Side-chain recognition between a nanobody and the KH-like domain of Der

The target is the KH-like domain of the GTPase Der from Allorhizobium ampelinum: KRISTAKLNRWLDSVQTQHPPPAVSGRRLKLKYMTQVKARPPAFMISCTRPDSVPESYIRYLTNGLRADFNMPGVPIRIHLKASE

The starting binder is a nanobody, numbered sequentially along its chain: EVQLLESGGGLVQPGGSLRLSCAASGRTFSTIYMGWFRQAPGKGREFVATIRWRSGGTYYGDSVKGRFTISRDNSKNTAYLQMNSLRAEDTAVYYCAASEILTLTWYDPSAYKYWGQGTQVTVSS

Structure prediction before any mutation:
């Protein structure tokens, strides 16, 4: 299953508004851009500020949300975060 | 680009200790994990240990927990693997690896973009 980049980024904005990533040292973490890099199994790359500051529990939140919001129950999903360029 | 150089391998008796070093150079500012994998002859690469570079959080393979300790020295861009209570089954080529992605699958070699050339560790009487 492939999800369009436009849908993914609208979703990414929505989930961050509901549950923002934790602030680190008074600075906001922002997940800036998301793409699907592989369809089988589904794998997604998210560019963000300071990815090393994102807790693993937030990746689980994104994974669970993606499964629910795009109707992929039981699907193994990989989410990778990297620094914005 | 990141270059990784392992050192500290060698021959050691069962029950002995050895410390591996992995010096990173180049554009290391995006490094999220630095870790170790090992490969014995005829086997695939096995996850040994990794450290989340900025936070210092550590993760270990089941076969080495309690015996190996990963650490880092940020001022030298170097990771260390202290290997205690070594056994014959620890004999392998040990590879340093570095990743620029944050992921729940940090134990998977595919998460790591940069690799050293490997250093041999042999545990024998």
């Amino acid at each position: 299953k492939r999800i369009s980049t436009a849908k993914l980024n609208r979703w990414l904005d929505s989930v961050q508004t509901q549950h923002p990533p934790p602030a680190v040292s008074g600075r906001r973490l922002k997940l800036k851009y998301m793409t699907q890099v592989k369809a089988r199994p589904p794998a997604f790359m998210i560019s963000c500020t300071r990815p090393d500051s994102v807790p693993e529990s937030y990746i689980r939140y994104l994974t669970n949300g993606l499964r629910a919001d795009f109707n992929m129950p039981g699907v193994p999903i990989r989410i990778h975060l990297k620094a914005s360029e | 680009e990141v270059q990784l150089l392992e050192s500290g391998g060698g021959l050691v008796q069962p029950g002995g200790s050895l410390r591996l070093s992995c010096a990173a150079s180049g554009r290391t500012f995006s490094t999220i994990y630095m870790g170790w994998f090992r490969q014995a002859p005829g086997k695939g690469r096995e996850f040994v240990a990794t450290i989340r570079w900025r936070s210092g959080g550590t993760y270990y393979g089941d076969s080495v927990k309690g015996r190996f300790t990963i650490s880092r020295d940020n001022s030298k861009n170097t990771a260390y693997l202290q290997m205690n209570s070594l056994r014959a089954e620890d004999t392998a080529v040990y590879y340093c690896a570095a990743s620029e992605i944050l992921t729940l699958t940090w134990y998977d070699p595919s998460a790591y973009k940069y690799w050293g050339q490997g250093t041999q560790v042999t545990v024998s009487s």

All structures here are computer models, and their effects on binding are predicted rather than measured.

The first trial, p.Ser55Arg in the binder's CDR2, is predicted to be beneficial. Serine makes no consistent contact, whereas arginine lies against Asp52 in a target helix. A long, positive side chain plausibly suits this acidic spot. The variant becomes the template, the design on which further changes are made.

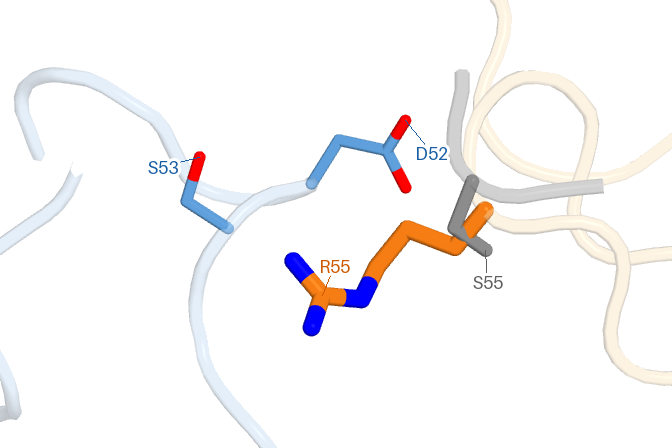
The p.Ser55Arg change beside target Asp52 and Ser53, with the old side chain gray, the new one orange and target residues blue. Dashes in these pictures mark polar contacts in a single prediction; a bond that most other predictions lack is treated as absent in the text.

At the same position, p.Arg55His gives a predicted loss. Histidine hydrogen-bonds to the backbone of target Asp52 but gives up arginine's packing there. Shorter and mostly uncharged, it probably complements the aspartate less well. Arg55 stays.

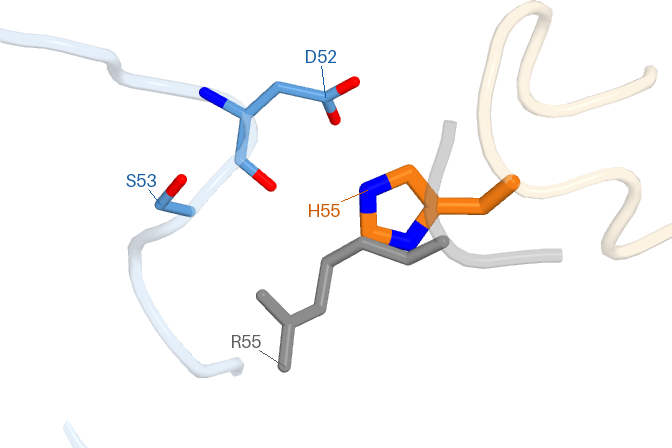
The p.Arg55His change beside target Asp52 and Ser53.

In CDR3, p.Ile101Leu is favored by the calculation. Both isomers rest on the target's strand residues Met45 and His80, but the binder's neighboring Leu102 now also reaches target Pro51. Moving the branch away from the backbone may help the loop settle. Leu101 enters the template.

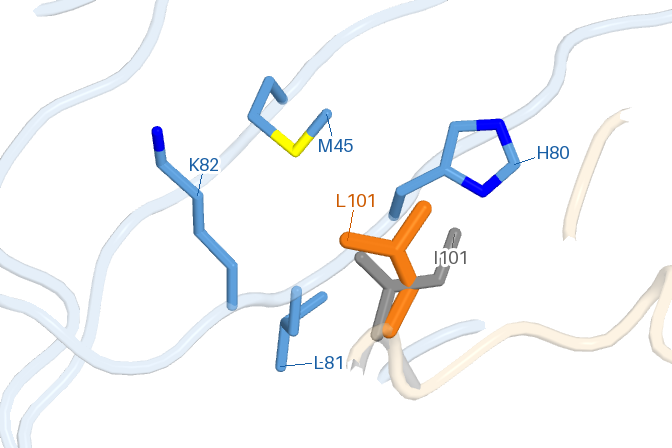
The p.Ile101Leu change with target Met45, His80, Leu81 and Lys82.

With p.Leu102Tyr, predicted binding is much weaker. Tyrosine keeps leucine's packing on target Pro51, Val54, Ile59 and Leu81 and its main-chain hydrogen bond with Leu81. It adds a bond to the Val54 backbone, while binder Thr103 gains contacts with target Ile79 and His80. However, binder Tyr59 loses its hydrogen bond to target Glu56, and binder Leu104 leaves target Arg60. In this setting the ring may disturb its neighbors, and the change is dropped.

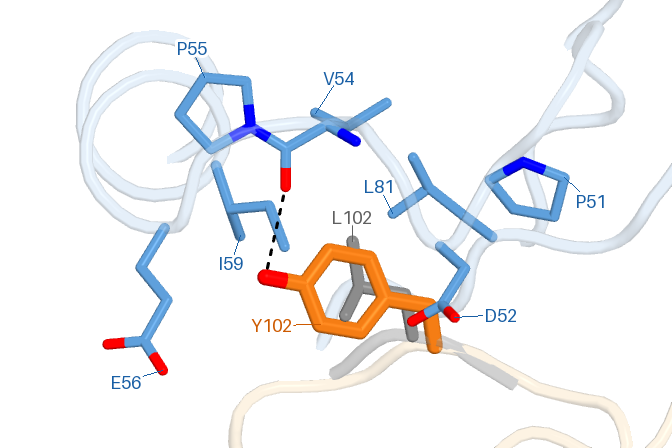
The p.Leu102Tyr change among target Pro51, Val54, Ile59 and Leu81.

Further along CDR3, p.Leu104Phe is predicted to be strongly deleterious. Leucine lies against Glu56, Ile59 and Arg60 on a target helix, but the phenylalanine variant cannot be placed reliably. The rigid ring may be too bulky, although there are no trustworthy contacts to confirm this. The template stands.

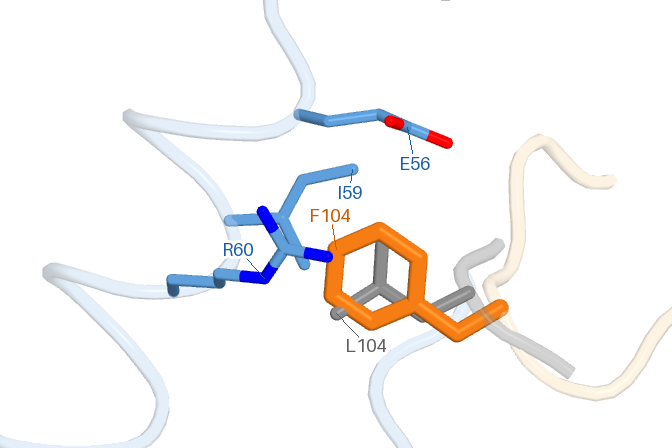
The p.Leu104Phe change near target Glu56, Ile59 and Arg60.

The change p.Leu104Val is disfavored by the calculation. Valine touches the same helix residues, and binder Arg55 gains a hydrogen bond to the backbone of target Ser53, so the contacts do not explain the loss. The shorter side chain may fit less snugly. Leucine is retained.

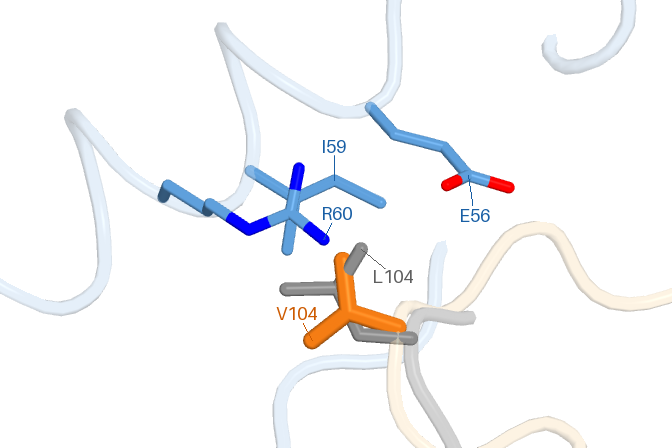
The p.Leu104Val change near target Glu56, Ile59 and Arg60.

Combining p.Tyr33Arg in CDR1, p.Arg54Lys and p.Leu102Phe brings a large predicted loss. In the template, binder Tyr33 and Arg54 only graze target Glu56 and Asp52, respectively, while Leu102 has extensive hydrophobic contacts. The variant has no dependable bound arrangement, and no single change can be blamed. All three are discarded.

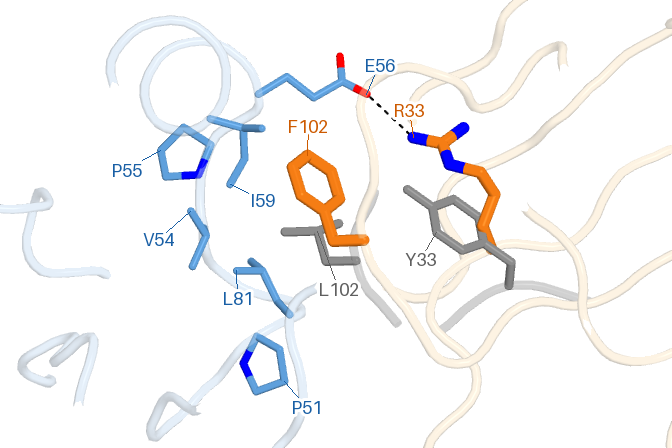
The p.Leu102Phe and p.Tyr33Arg changes with target Pro51, Val54, Glu56, Ile59 and Leu81.

The CDR3 change p.Glu100Asp is predicted to be neutral. Either acid only brushes target Leu81 and Lys82, so shortening the side chain while keeping its charge appears to matter little. Glu100 remains.

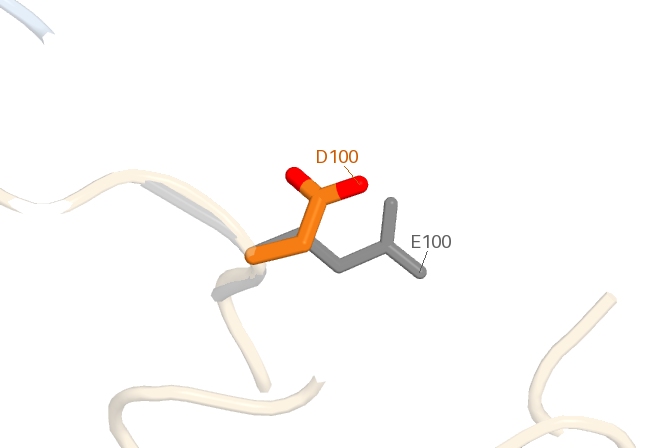
The p.Glu100Asp change, with no target residue close enough to draw.

Together, p.Met34Ile, p.Leu102Tyr and p.Ala111Val yield a predicted gain. Binder residue 34 in CDR1 has no stable target contact before or after, and Val111 in CDR3 comes just within reach of target His80. Tyr102 keeps leucine's contacts, adds packing on target Asp52 and hydrogen-bonds to the backbone of target Val54. Binder Thr103 gains a bond to the target's Ile79 backbone and packing on His80, while binder Ile32 and Leu104 lose target Pro51 and Arg60, respectively.

Unlike the trial of tyrosine alone, this one preserves the bond between binder Tyr59 and target Glu56. One or both companion changes may help the loops accommodate the ring, but their contributions cannot be separated. All three join the template.

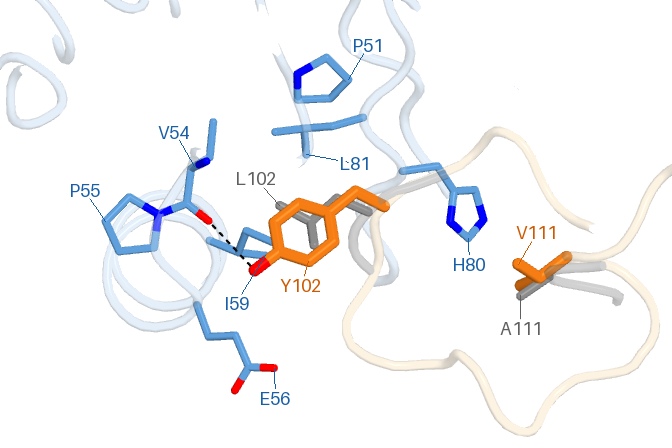
The p.Leu102Tyr and p.Ala111Val changes with target Pro51, Val54, Ile59, His80 and Leu81.

Predicted binding is weaker with p.Arg55Gln, p.Tyr59Asn and p.Leu101Phe. In this template, Arg55 forms a salt bridge with target Asp52, bonds to its backbone and engages Ser53. Glutamine keeps the backbone bond and rests on Asp52 but lacks the charge. Asn59 in CDR2 loses tyrosine's bond to target Glu56, and Phe101 exchanges target Met45 for Lys82 while keeping His80. Any of these could contribute, and none is kept.

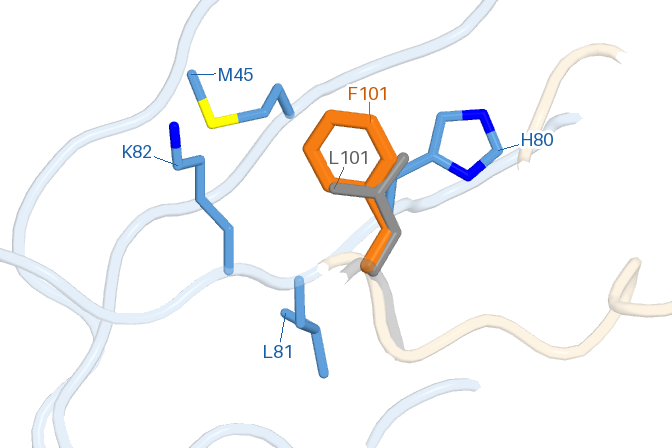
The p.Leu101Phe change with target Met45, His80, Leu81 and Lys82.

The trial of p.Arg55Lys, p.Glu100Val and p.Thr105Pro is strongly disfavored by the calculation. No reliable complex emerges. Lysine preserves the charge that faced target Asp52, valine replaces a peripheral acid, and proline replaces a CDR3 threonine resting on target Arg78. Proline could distort the loop by restricting its backbone, but this is untested alone. The template is unchanged.

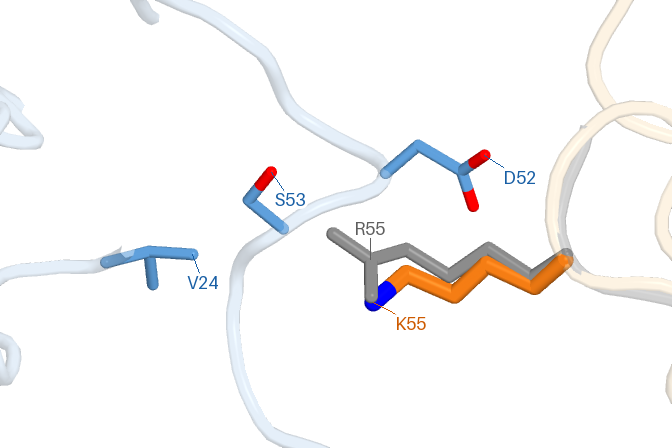
The p.Arg55Lys change, laid onto the template's pose, near target Val24, Asp52 and Ser53.

On the present template, p.Glu100Asp again leaves predicted binding about the same. Both acids remain at the fringe of target Leu81 and Lys82, and glutamate stays.

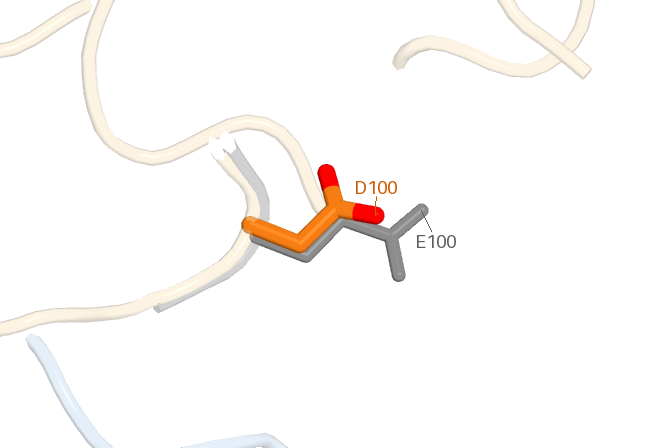
The p.Glu100Asp change, with no target residue near enough to show.

A predicted loss follows p.Arg55Asn, p.Asp108Ile and p.Val111Leu. Asn55 loses arginine's hold on target Asp52 and Ser53, Ile108 in CDR3 replaces a salt bridge to target Arg78 with packing alone, and Leu111 loses the faint contact with target His80. Binder Leu101 gains target Lys82, but binder Thr103 loses its bond to His80 and Thr105 leaves Arg78. The lost charge pairs are a plausible cause, though not an isolated one. The set is dropped.

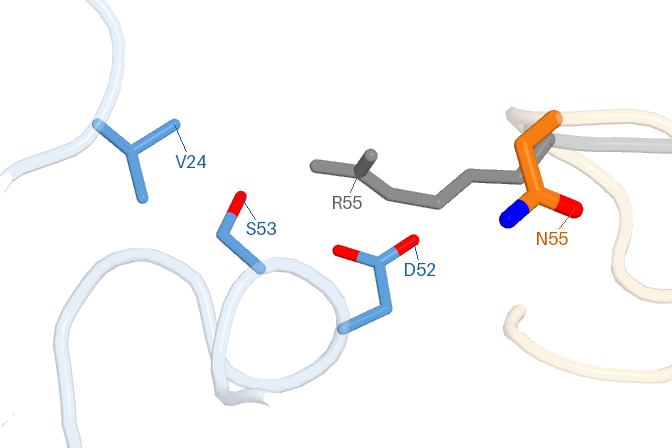
The p.Arg55Asn change near target Val24, Asp52 and Ser53.

Repeated with Tyr102 in place, p.Leu104Val is predicted to be strongly deleterious. Valine now fails to hold leucine's contacts with target Glu56 and Ile59. Binder Tyr59 also loses its bond to Glu56, and Tyr102 loses both its bond and its packing with target Val54. Leucine seems to have the reach to support these neighbors, and it is retained.

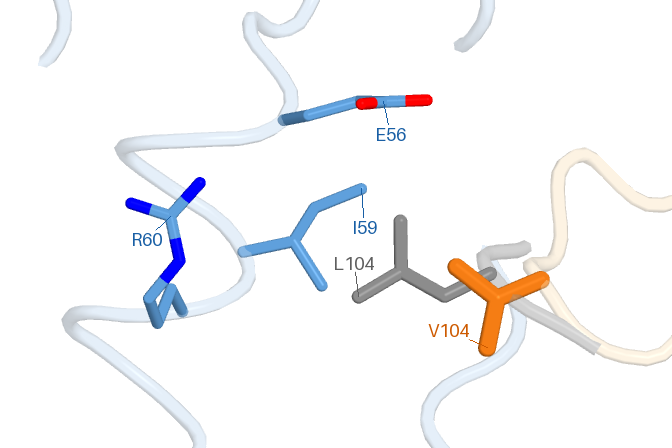
The p.Leu104Val change beside target Glu56, Ile59 and Arg60.

The calculation is essentially indifferent to p.Asp108Glu. The longer acid keeps the salt bridge to Arg78 on a target strand and adds packing against it, while binder Thr103 loses its hydrogen bond to target His80. These effects may cancel. Asp108 stays for now.

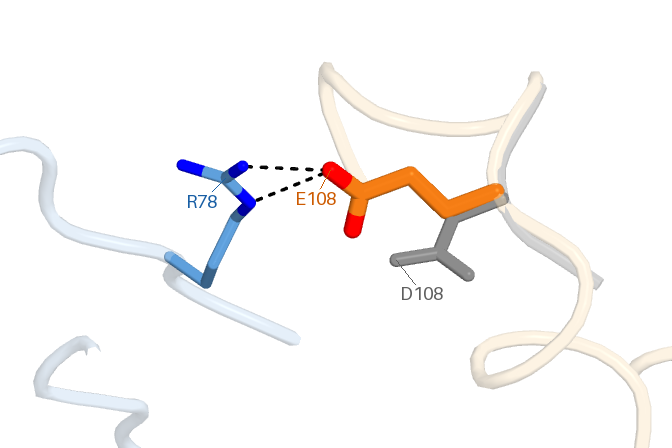
The p.Asp108Glu change beside target Arg78.

With p.Tyr59Gly, p.Thr103Asp and p.Asp108Asn, the predicted loss is large. The variant finds no convincing position on the target. Glycine removes the group that bonds to target Glu56, aspartate puts a charge where threonine fits against target Ile79 and His80, and asparagine neutralizes the partner of target Arg78. Their separate costs are unknown, and the template stands.

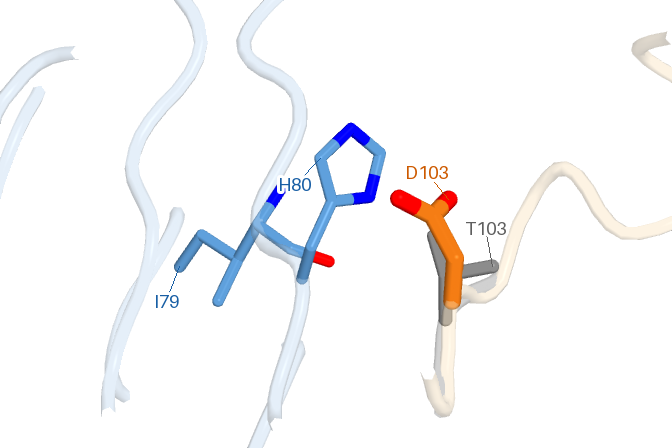
The p.Thr103Asp change, laid onto the template's pose, beside target Ile79 and His80.

The combination of p.Phe29Ser, p.Arg52Leu and p.Asp108Glu is predicted to be beneficial. Binder residue 29 in CDR1 has no lasting target contact in either form. Leu52 in CDR2 gives up arginine's bond to the backbone of target Asp52 and only skims that residue. Glu108 again pairs with and lies against target Arg78, and binder Thr103 again loses its bond to target His80. Binder Arg54 comes near the like-charged target Arg50. These contacts do not account for the gain. Since Glu108 alone is predicted to be neutral, one or both of the other changes probably matter. All three are carried forward.

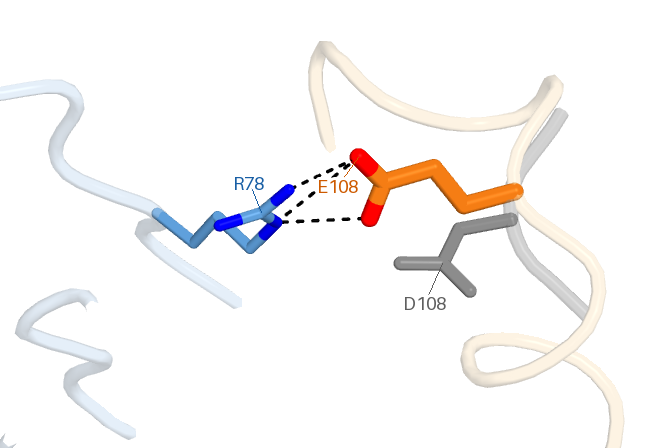
The p.Asp108Glu change with target Arg78.

Predicted binding weakens with p.Arg55Ser, p.Tyr102Arg and p.Glu108Leu. Ser55 lets go of target Asp52, and Leu108 cannot form the salt bridge with target Arg78. Arg102 bonds to the target backbone at Pro51, Val54 and Leu81 but loses tyrosine's packing on Asp52, Val54 and Ile59. Binder Thr103 also stops resting on target His80. New contacts from binder Arg54 to target Asp52, and from binder Tyr59 and Trp106 to target Glu56, apparently do not compensate, nor does relief of the like-charge approach. The template is kept.

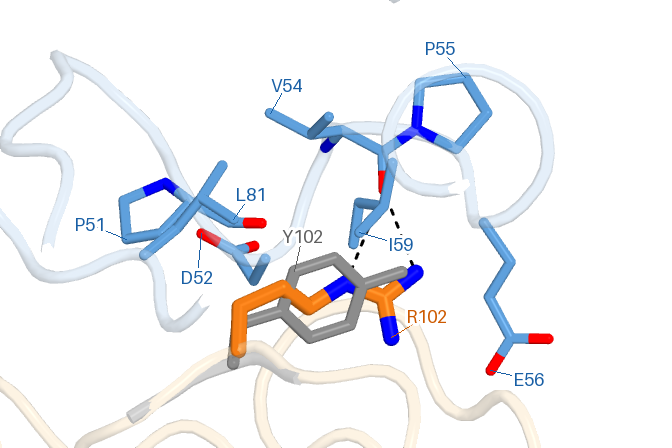
The p.Tyr102Arg change among target Pro51, Asp52, Val54, Ile59 and Leu81.

The best design overall carries p.Phe29Ser, p.Met34Ile, p.Arg52Leu, p.Ser55Arg, p.Ile101Leu, p.Leu102Tyr, p.Asp108Glu and p.Ala111Val. Its interface is modelled with confidence, and its predicted binding is much stronger than at the start: EVQLLESGGGLVQPGGSLRLSCAASGRTSSTIYIGWFRQAPGKGREFVATILWRRGGTYYGDSVKGRFTISRDNSKNTAYLQMNSLRAEDTAVYYCAASELYTLTWYEPSVYKYWGQGTQVTVSS

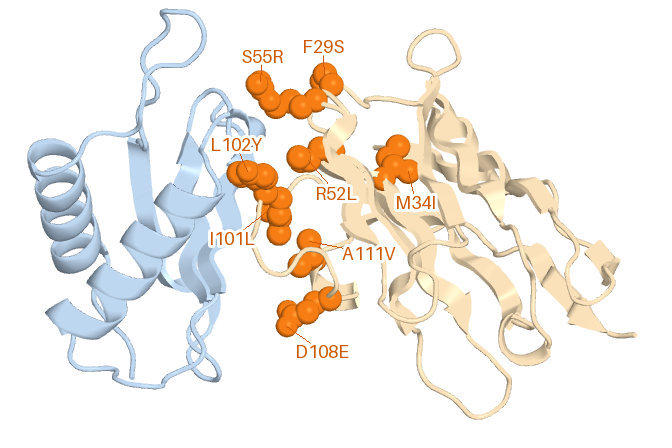
The whole final complex, with the target pale blue, the binder pale orange and side chains that differ from the start as orange spheres.

Against this target, the predictions favor a closely fitted, largely hydrophobic CDR3. Leucine suits binder position 101, on target Met45 and His80, and position 104, on target Glu56 and Ile59. Position 102 fills the patch around target Pro51, Val54, Ile59 and Leu81 and bonds to the Leu81 backbone. Leucine serves there, while tyrosine is favored only in the company of Ile34 and Val111. Threonines at 103 and 105 lie along the target strand from Arg78 to His80.

Around this core, the favored designs offer arginine at binder position 55 for target Asp52, tyrosine at 59 for target Glu56, and either acid at 108 for target Arg78. Position 100 also tolerates either acid. The calculations argue against histidine at 55 and against valine or phenylalanine at 104. Less directly, since the changes come in groups, they discourage removing the charge at 108, shortening Tyr59, or placing charge at 102 or 103 or proline at 105.